# Changes to a minibinder against a YceI-like protein

The target is a YceI-like domain-containing protein from Bacteroidota.

Target sequence: MKKTVFFIALLLLTAYSLHAQDLQLTRNGQISFFSSTPVEDIKASNNEVSSVLNTKTGSLQFVVLIKGFQFRKAAMQDHFNRKEYLDSDKFPKSEFKGTVSDISKVNFKKDGTYPVTVEGNLTLHGVSNKIKVPGTITVKAGKISAASKFTIKLADYNITVPAIVSSKIAESVEITVNCNYEPYQPKS

Starting binder: EEKKKYFKIEEKDGTFYVYFYVDGKLYAKYTFSEFVERFEDYDFELLELYDKDDDFYIVFKRRKRRR

Predicted structure:
Amino acid sequence: MKKTVFFIALLLLTAYSLHAQDLQLTRNGQISFFSSTPVEDIKASNNEVSSVLNTKTGSLQFVVLIKGFQFRKAAMQDHFNRKEYLDSDKFPKSEFKGTVSDISKVNFKKDGTYPVTVEGNLTLHGVSNKIKVPGTITVKAGKISAASKFTIKLADYNITVPAIVSSKIAESVEITVNCNYEPYQPKS
Amino acid sequence: EEKKKYFKIEEKDGTFYVYFYVDGKLYAKYTFSEFVERFEDYDFELLELYDKDDDFYIVFKRRKRRR
Repeated sequence: MKKTVFFIALLLLTAYSLHAQDLQLTRNGQISFFSSTPVEDIKASNNEVSSVLNTKTGSLQFVVLIKGFQFRKAAMQDHFNRKEYLDSDKFPKSEFKGTVSDISKVNFKKDGTYPVTVEGNLTLHGVSNKIKVPGTITVKAGKISAASKFTIKLADYNITVPAIVSSKIAESVEITVNCNYEPYQPKS
Repeated sequence: EEKKKYFKIEEKDGTFYVYFYVDGKLYAKYTFSEFVERFEDYDFELLELYDKDDDFYIVFKRRKRRR
């Protein structure tokens, strides 16, 4: 009887510990955007993106600090953060909160690249919209990475460009996401 | 001498929370979004010195300056 109770308690403790080890974390994720206009191509990257993924539940969150976007031309970076565009002093971050709806298709113990669907709310410029986008999760030698590419419309986030300059500033942008995660392993 | 400071990250019902402890007592609770913004200027490494009291040492370093 005591041995049976001990086994049940041990199984519960090990199961709890395994669930606590399901989190994947990064503060060095990469998000870039690309916009092509008849006049010029606009590209920026942010390499300090924070993300957390629960591999068991599929819960996923990204937090992007807008002032972390880097442009090749410093003048573009300054304009990007100004009140007329992203207004990054008022809206310092963009967020995604959602799930990998088909996380169960990913075998985290087997190397491979697994197509997934990500669904949730993207908040940008103080505006939240539901999005559903394709992505991949790659497992390689115990390391987990995630990638996605999708398009947003600036008007959907109340980012308005003046009509006189609209041909020089794209109204849609292509977002590319690449994150290499590390396991979060608290000890108890 | 030096106070022990550490974070724990947990997910509950689709929301990620970050719990900040000082000397084993809960000092602050953040959502993941709040945590990222509040500590934006710091790199940190979670160093775990496990014992039964869950004591950790957190090294806070300022991020490298932009160009």

All structures and binding effects described here are computed predictions, not measurements.

## L49E/F56P/R65F/R66K

In the starting binder, Phe56 grazes target Lys187 and Arg66 grazes target Gln70, while Leu49 and Arg65 have no lasting partner. The mutant is predicted to stabilize the complex greatly, and all four changes are kept.

Pro56 lies against target Tyr184 and Gln185, and binder Asp54 gains a backbone hydrogen bond to target Lys187. Proline may stiffen its loop beside the target's tail, although its share cannot be separated from the other changes, which make no lasting contact.

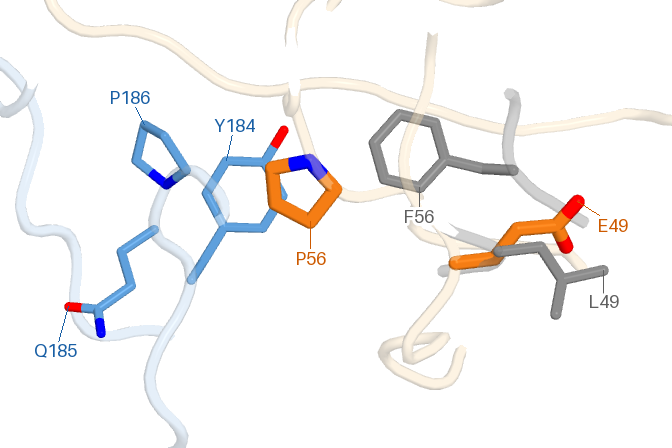
F56P and L49E near target Tyr184, Gln185 and Pro186, with the old binder overlaid on the new pose, old side chains gray, new ones orange and target residues blue. Each close-up shows one of several predicted models, with close polar atoms joined by dashes; the text follows the consensus of the predictions, so the two can differ.

## I9M/E11N/E34Q/F44D

Binder Ile9 touches target Leu23, Leu25 and Tyr184, and Glu11 hydrogen-bonds to target Asn54, Thr57 and Ser59. Glu34 skims target Lys93, and Phe44 rests against target Arg27. The predicted effect is strongly negative.

Met9 retains the old contacts and Asp44 forms a salt bridge with Arg27, but the shorter, neutral Asn11 misses Thr57. That loss may contribute, as may removing the ring at 44.

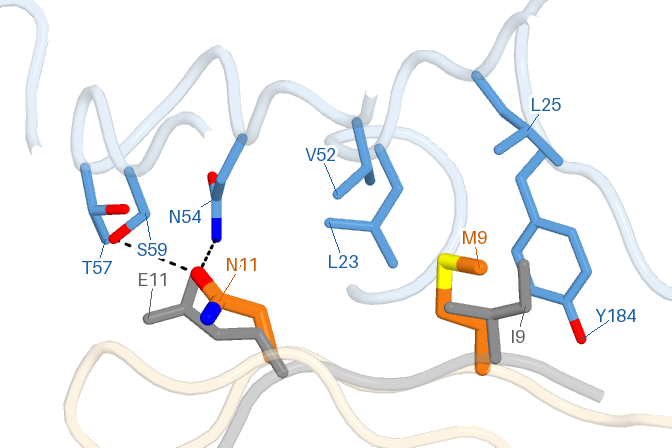
I9M and E11N with target Leu23, Leu25, Asn54, Thr57 and Ser59.

## Y19E/F44Y

Binder Tyr19, in the second strand, has no target partner, whereas Phe44 meets target Arg27. By the score, this mutant is far inferior to the best design so far.

Tyr44 still meets Arg27 and Glu19 makes no target contact, so the local contacts explain little. Replacing an aromatic strand residue with a charge might unsettle the binder's own sheet.

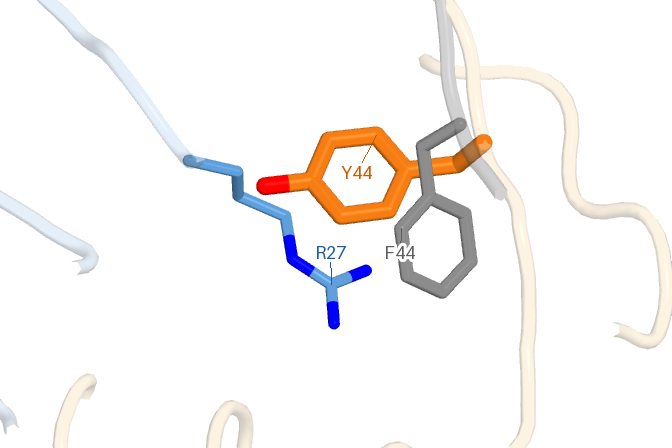
F44Y beside target Arg27.

## F7Y/S33A

Ser33, on the binder's helix, hydrogen-bonds to target Lys93 and Glu95; Phe7 has no regular contact. Together the changes are predicted to be deleterious.

Tyr7 only brushes target Tyr184. Ala33 loses both hydrogen bonds along with the hydroxyl, the likelier source of the cost.

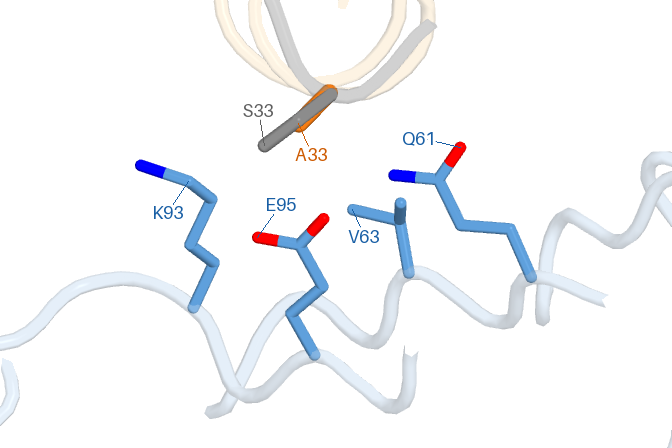
S33A among target Gln61, Val63, Lys93 and Glu95.

## E10D/F32Y

Binder Glu10 lightly touches target Gln21 and Leu23, while helix residue Phe32 covers the target's sheet at Ser50, Ser51, Val52, Gln61 and Val63. The pair is predicted to destabilize the complex.

Asp10 only skims Leu23. Tyr32 keeps the ring's contacts and adds a hydrogen bond to the Ser51 backbone, which may not repay the cost of burying a hydroxyl.

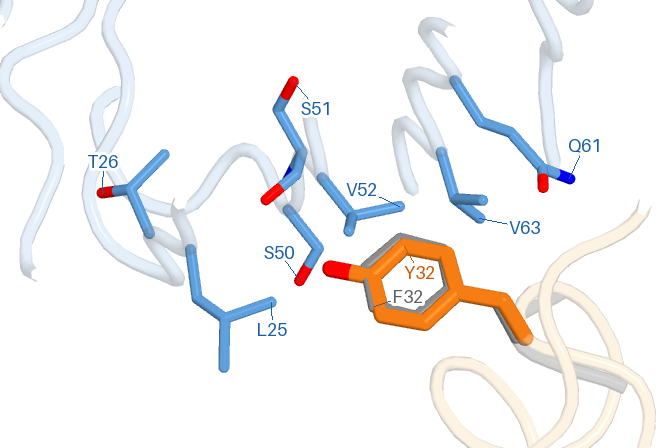
F32Y over target Ser50, Ser51, Val52, Gln61 and Val63.

## E40K/F65R

Both positions are in binder loops, where Glu40 leans on target Leu65 and Phe65 has no settled partner. The changes are predicted to be neutral and are not kept.

Lys40 preserves the Leu65 contact, suggesting that charge matters little there. Arg65 pairs with target Glu48 without evident net gain.

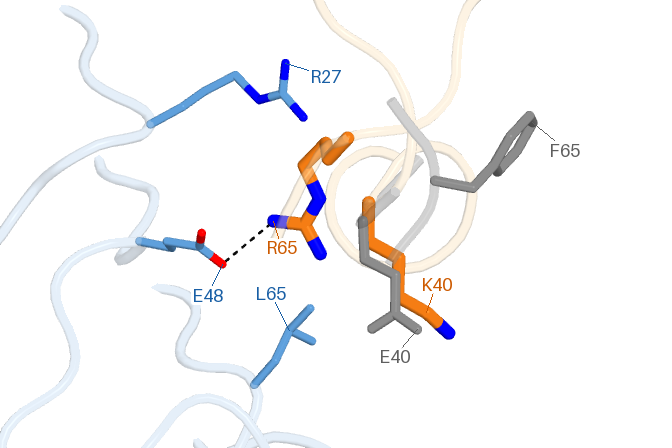
E40K and F65R with target Arg27, Glu48 and Leu65.

## K8R/E11Y

In the binder's first strand, Lys8 grazes target Tyr184 and Glu11 bonds to target Asn54, Thr57 and Ser59. The mutant is inferior by the score.

Arg8 remains peripheral. Tyr11 lies across all three polar residues but bonds only to Ser59, so a carboxylate seems the better match for these donors.

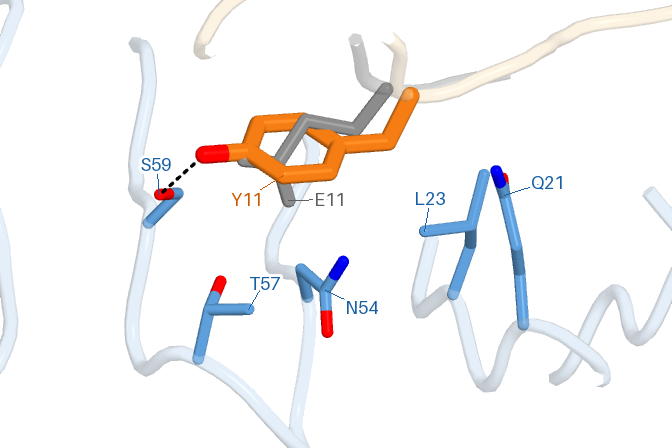
E11Y against target Asn54, Thr57 and Ser59.

## E11Q/S33R

Binder Glu11 serves that same polar cluster, and Ser33 bridges target Lys93 and Glu95. Replacing both is predicted to be strongly deleterious.

Gln11 loses Thr57 despite matching glutamate in length, which hints that the charge matters. Arg33 forms a salt bridge with Glu95 but sits close to Lys93, where repulsion may offset the gain.

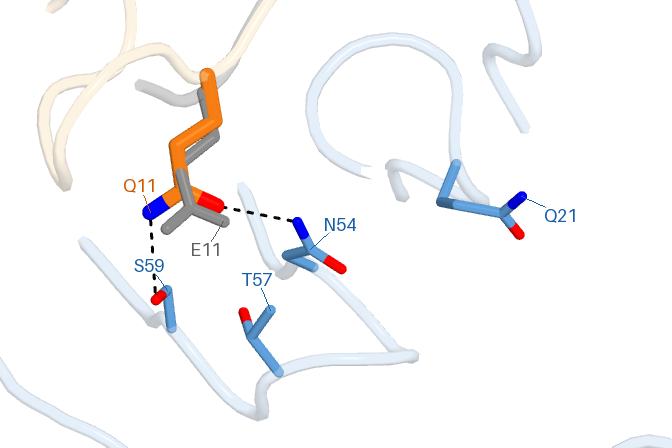
E11Q with target Gln21, Asn54, Thr57 and Ser59.

## F32E/F44Q

Binder Phe32 covers the patch around target Val52 and Val63, and Phe44 flanks target Arg27. The predicted effect is large and negative.

The binder cannot be placed reliably, so no new contacts can be read. Putting a charge against the valines while removing two rings plausibly undermines docking.

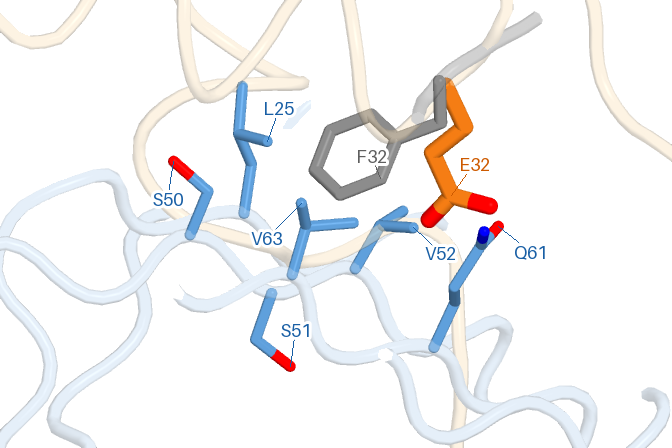
F32E, overlaid on the earlier pose, near target Val52, Gln61 and Val63.

## F32I/S33T

On the binder's helix, Phe32 faces the target's valines while Ser33 bonds to target Lys93 and Glu95. These changes are predicted to destabilize the complex severely.

Again the placement is too uncertain to interpret. Both replacements are beta-branched, which helices tend to disfavor, and isoleucine may cover the sheet less well than a flat ring.

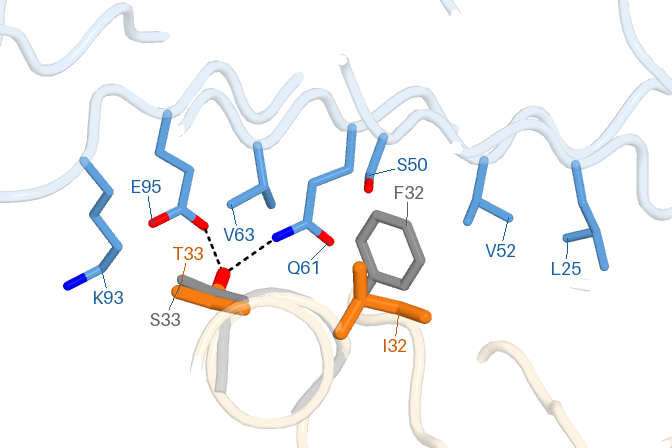
F32I and S33T with target Val52, Val63, Lys93 and Glu95.

## E10R/F44Y

Binder Glu10 just reaches target Gln21 and Leu23, and Phe44 lies along target Arg27. The mutant is superior by the score and becomes the best design so far.

Arg10 reaches the target's tail, touching Pro186 and hydrogen-bonding to Tyr184 and the Ser188 backbone. Tyr44 keeps the Arg27 contact. Since F44Y also appeared in the inferior Y19E/F44Y, arginine's reach is the likelier benefit, though neither change is tested alone.

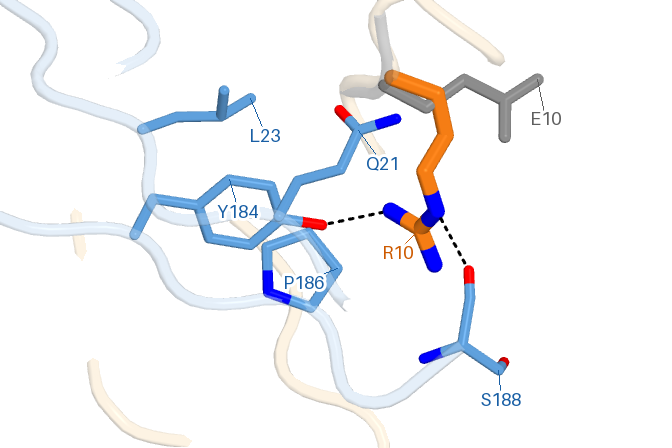
E10R with target Tyr184, Pro186 and Ser188.

## F16I/S33V/L46F/I58Y

Binder Phe16 spans two target strands, Val52 to Asn54 and Ser59 to Gln61. Ser33 bonds to target Lys93 and Glu95, and Leu46 and Ile58 both touch target Tyr184. The combination is predicted to be highly deleterious.

Ile16 retains only Val52, Val33 makes neither hydrogen bond, and Phe46 nearly disengages. Those losses probably outweigh Tyr58's added contact with target Leu25.

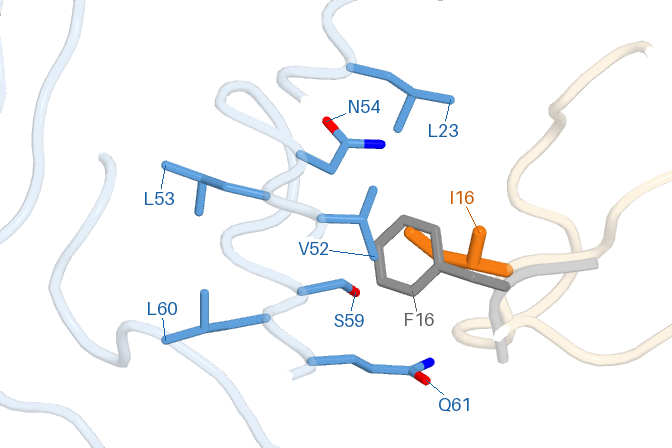
F16I over target Val52 to Asn54 and Ser59 to Gln61.

## P56M/R63F

Binder Pro56 rests along target Tyr184 to Pro186, while Arg63 forms a salt bridge with target Glu48, close to Arg27. By the score, the mutant is far inferior.

The binder shifts: Met56 meets target Leu25, Phe63 finds no partner, and binder Ile9 and Arg10 lose their hydrogen bonds to Tyr184. Either a looser loop or the missing salt bridge could be responsible.

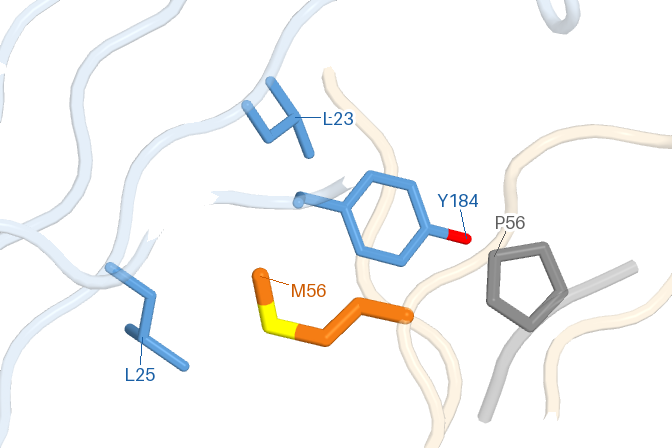
P56M near target Leu23, Leu25 and Tyr184, with the old binder overlaid on the new pose.

## D43N/R62L

Asp43, in the binder's fourth strand, brushes target Arg27; Arg62, in the fifth, has no target partner. The predicted effect is positive, and both changes carry forward.

Asn43 settles against Arg27 and hydrogen-bonds to target Asn28, while Leu62 stays out of contact. The binder also moves, so that Ile9 trades target Leu23 and Tyr184 for Val52, and Phe32 gains target Leu25. The benefit may come from the amide, the new seating or both.

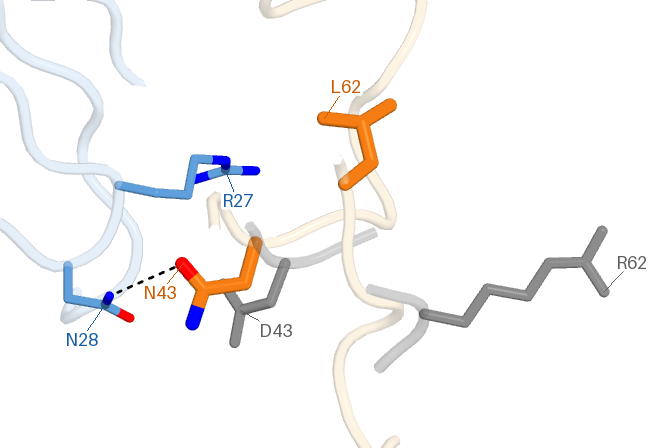
D43N and R62L with target Arg27 and Asn28.

## G14A/E37Y/L46M/P56A

Binder Gly14 skims target Ser59 and Lys97, and Glu37 pairs with target Lys93. Leu46 touches target Tyr184, and Pro56 now meets target Asp22 and Leu23. The score is essentially unchanged, and the changes are dropped.

Tyr37 exchanges the salt bridge for target Leu65 and Pro92, Met46 moves to target Leu25 and Glu182, and Ala56 keeps only Asp22. Gains and losses may simply cancel.

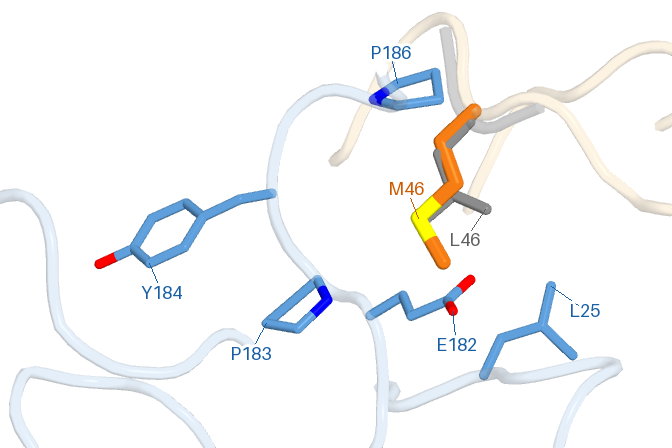
L46M among target Leu25, Glu182 and Tyr184.

## I9Q/F16L/L46I/R63L

Binder Ile9 and Phe16 flank target Val52, Leu46 touches target Tyr184, and Arg63 no longer has a partner. This mutant is predicted to destabilize the complex greatly.

No dependable docking emerges. A polar residue at 9 and loss of the ring at 16 may erode the hydrophobic contact, but the four changes cannot be disentangled.

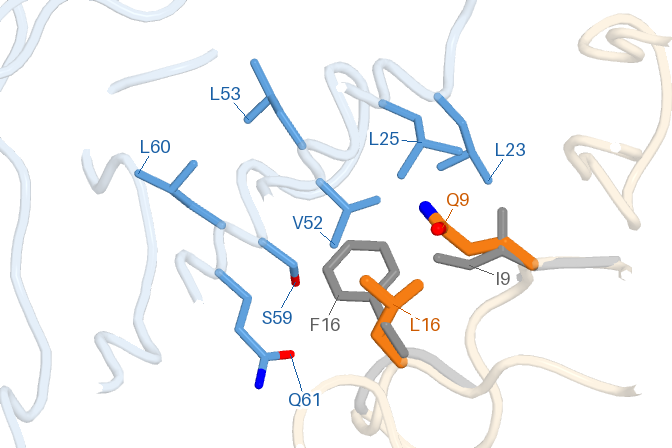
F16L and I9Q, overlaid on the earlier pose, near target Leu25, Val52 and Leu53.

## L46P/F65R

Binder Leu46 sits against target Tyr184, and Phe65 now rests on target Arg27 and Glu48. The pair is predicted to be neutral and is not retained.

Pro46 keeps Tyr184. Arg65 hydrogen-bonds to target Asn28 but brings like charge near Arg27, while binder Asn43 loses both those partners, so the exchange looks roughly even.

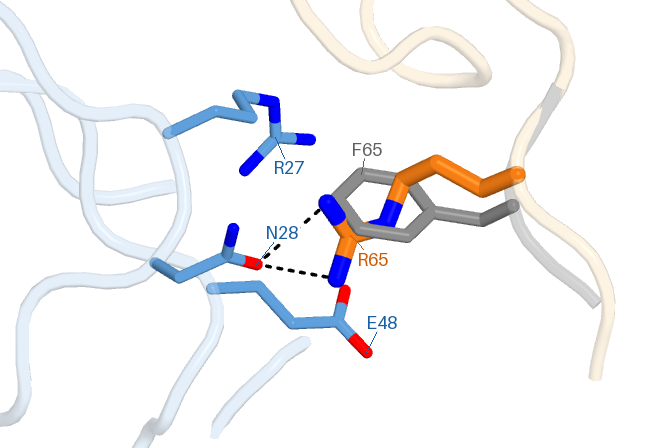
F65R with target Arg27, Asn28 and Glu48.

## The final design and what the target wants

The best design overall carries E10R/D43N/F44Y/L49E/F56P/R62L/R65F/R66K. It is far superior to the start by the score, and its interface is predicted with confidence.

Final binder: EEKKKYFKIREKDGTFYVYFYVDGKLYAKYTFSEFVERFEDYNYELLEEYDKDDDPYIVFKLRKFKR

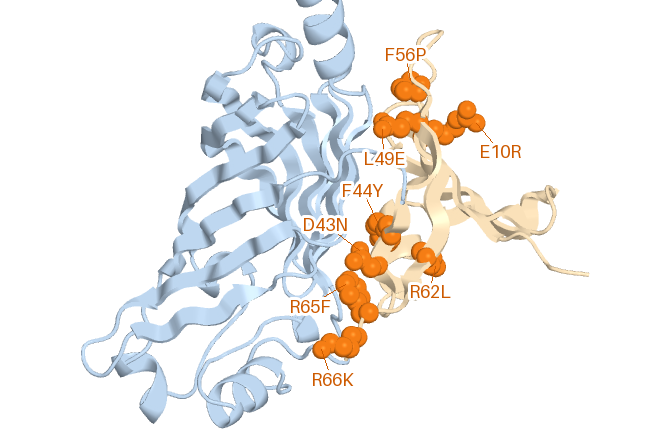
The final complex, with the target pale blue, the binder pale orange and side chains that differ from the start as orange spheres.

The predictions favor phenylalanine at binder positions 16 and 32, supported by a hydrophobic Ile9, covering the target's strands around Leu25, Val52 and Val63. Beside this patch they favor Glu11 for target Asn54, Thr57 and Ser59, and a small hydroxyl, Ser33, between target Lys93 and Glu95. Binder Asn43 and Tyr44 suit the stretch from target Leu25 to Asn28. Pro56 and Arg10 belong to favored mutants, although their contacts with the target's tail do not survive the shift in pose.

Because changes always came in groups, advice on single positions is inference. The predictions argue against smaller or more polar residues at 16 and 32, against removing the carboxylate at 11, and against replacing Ser33. Binder positions 40 and 65 appear tolerant, and a new salt bridge is no assurance of better predicted binding.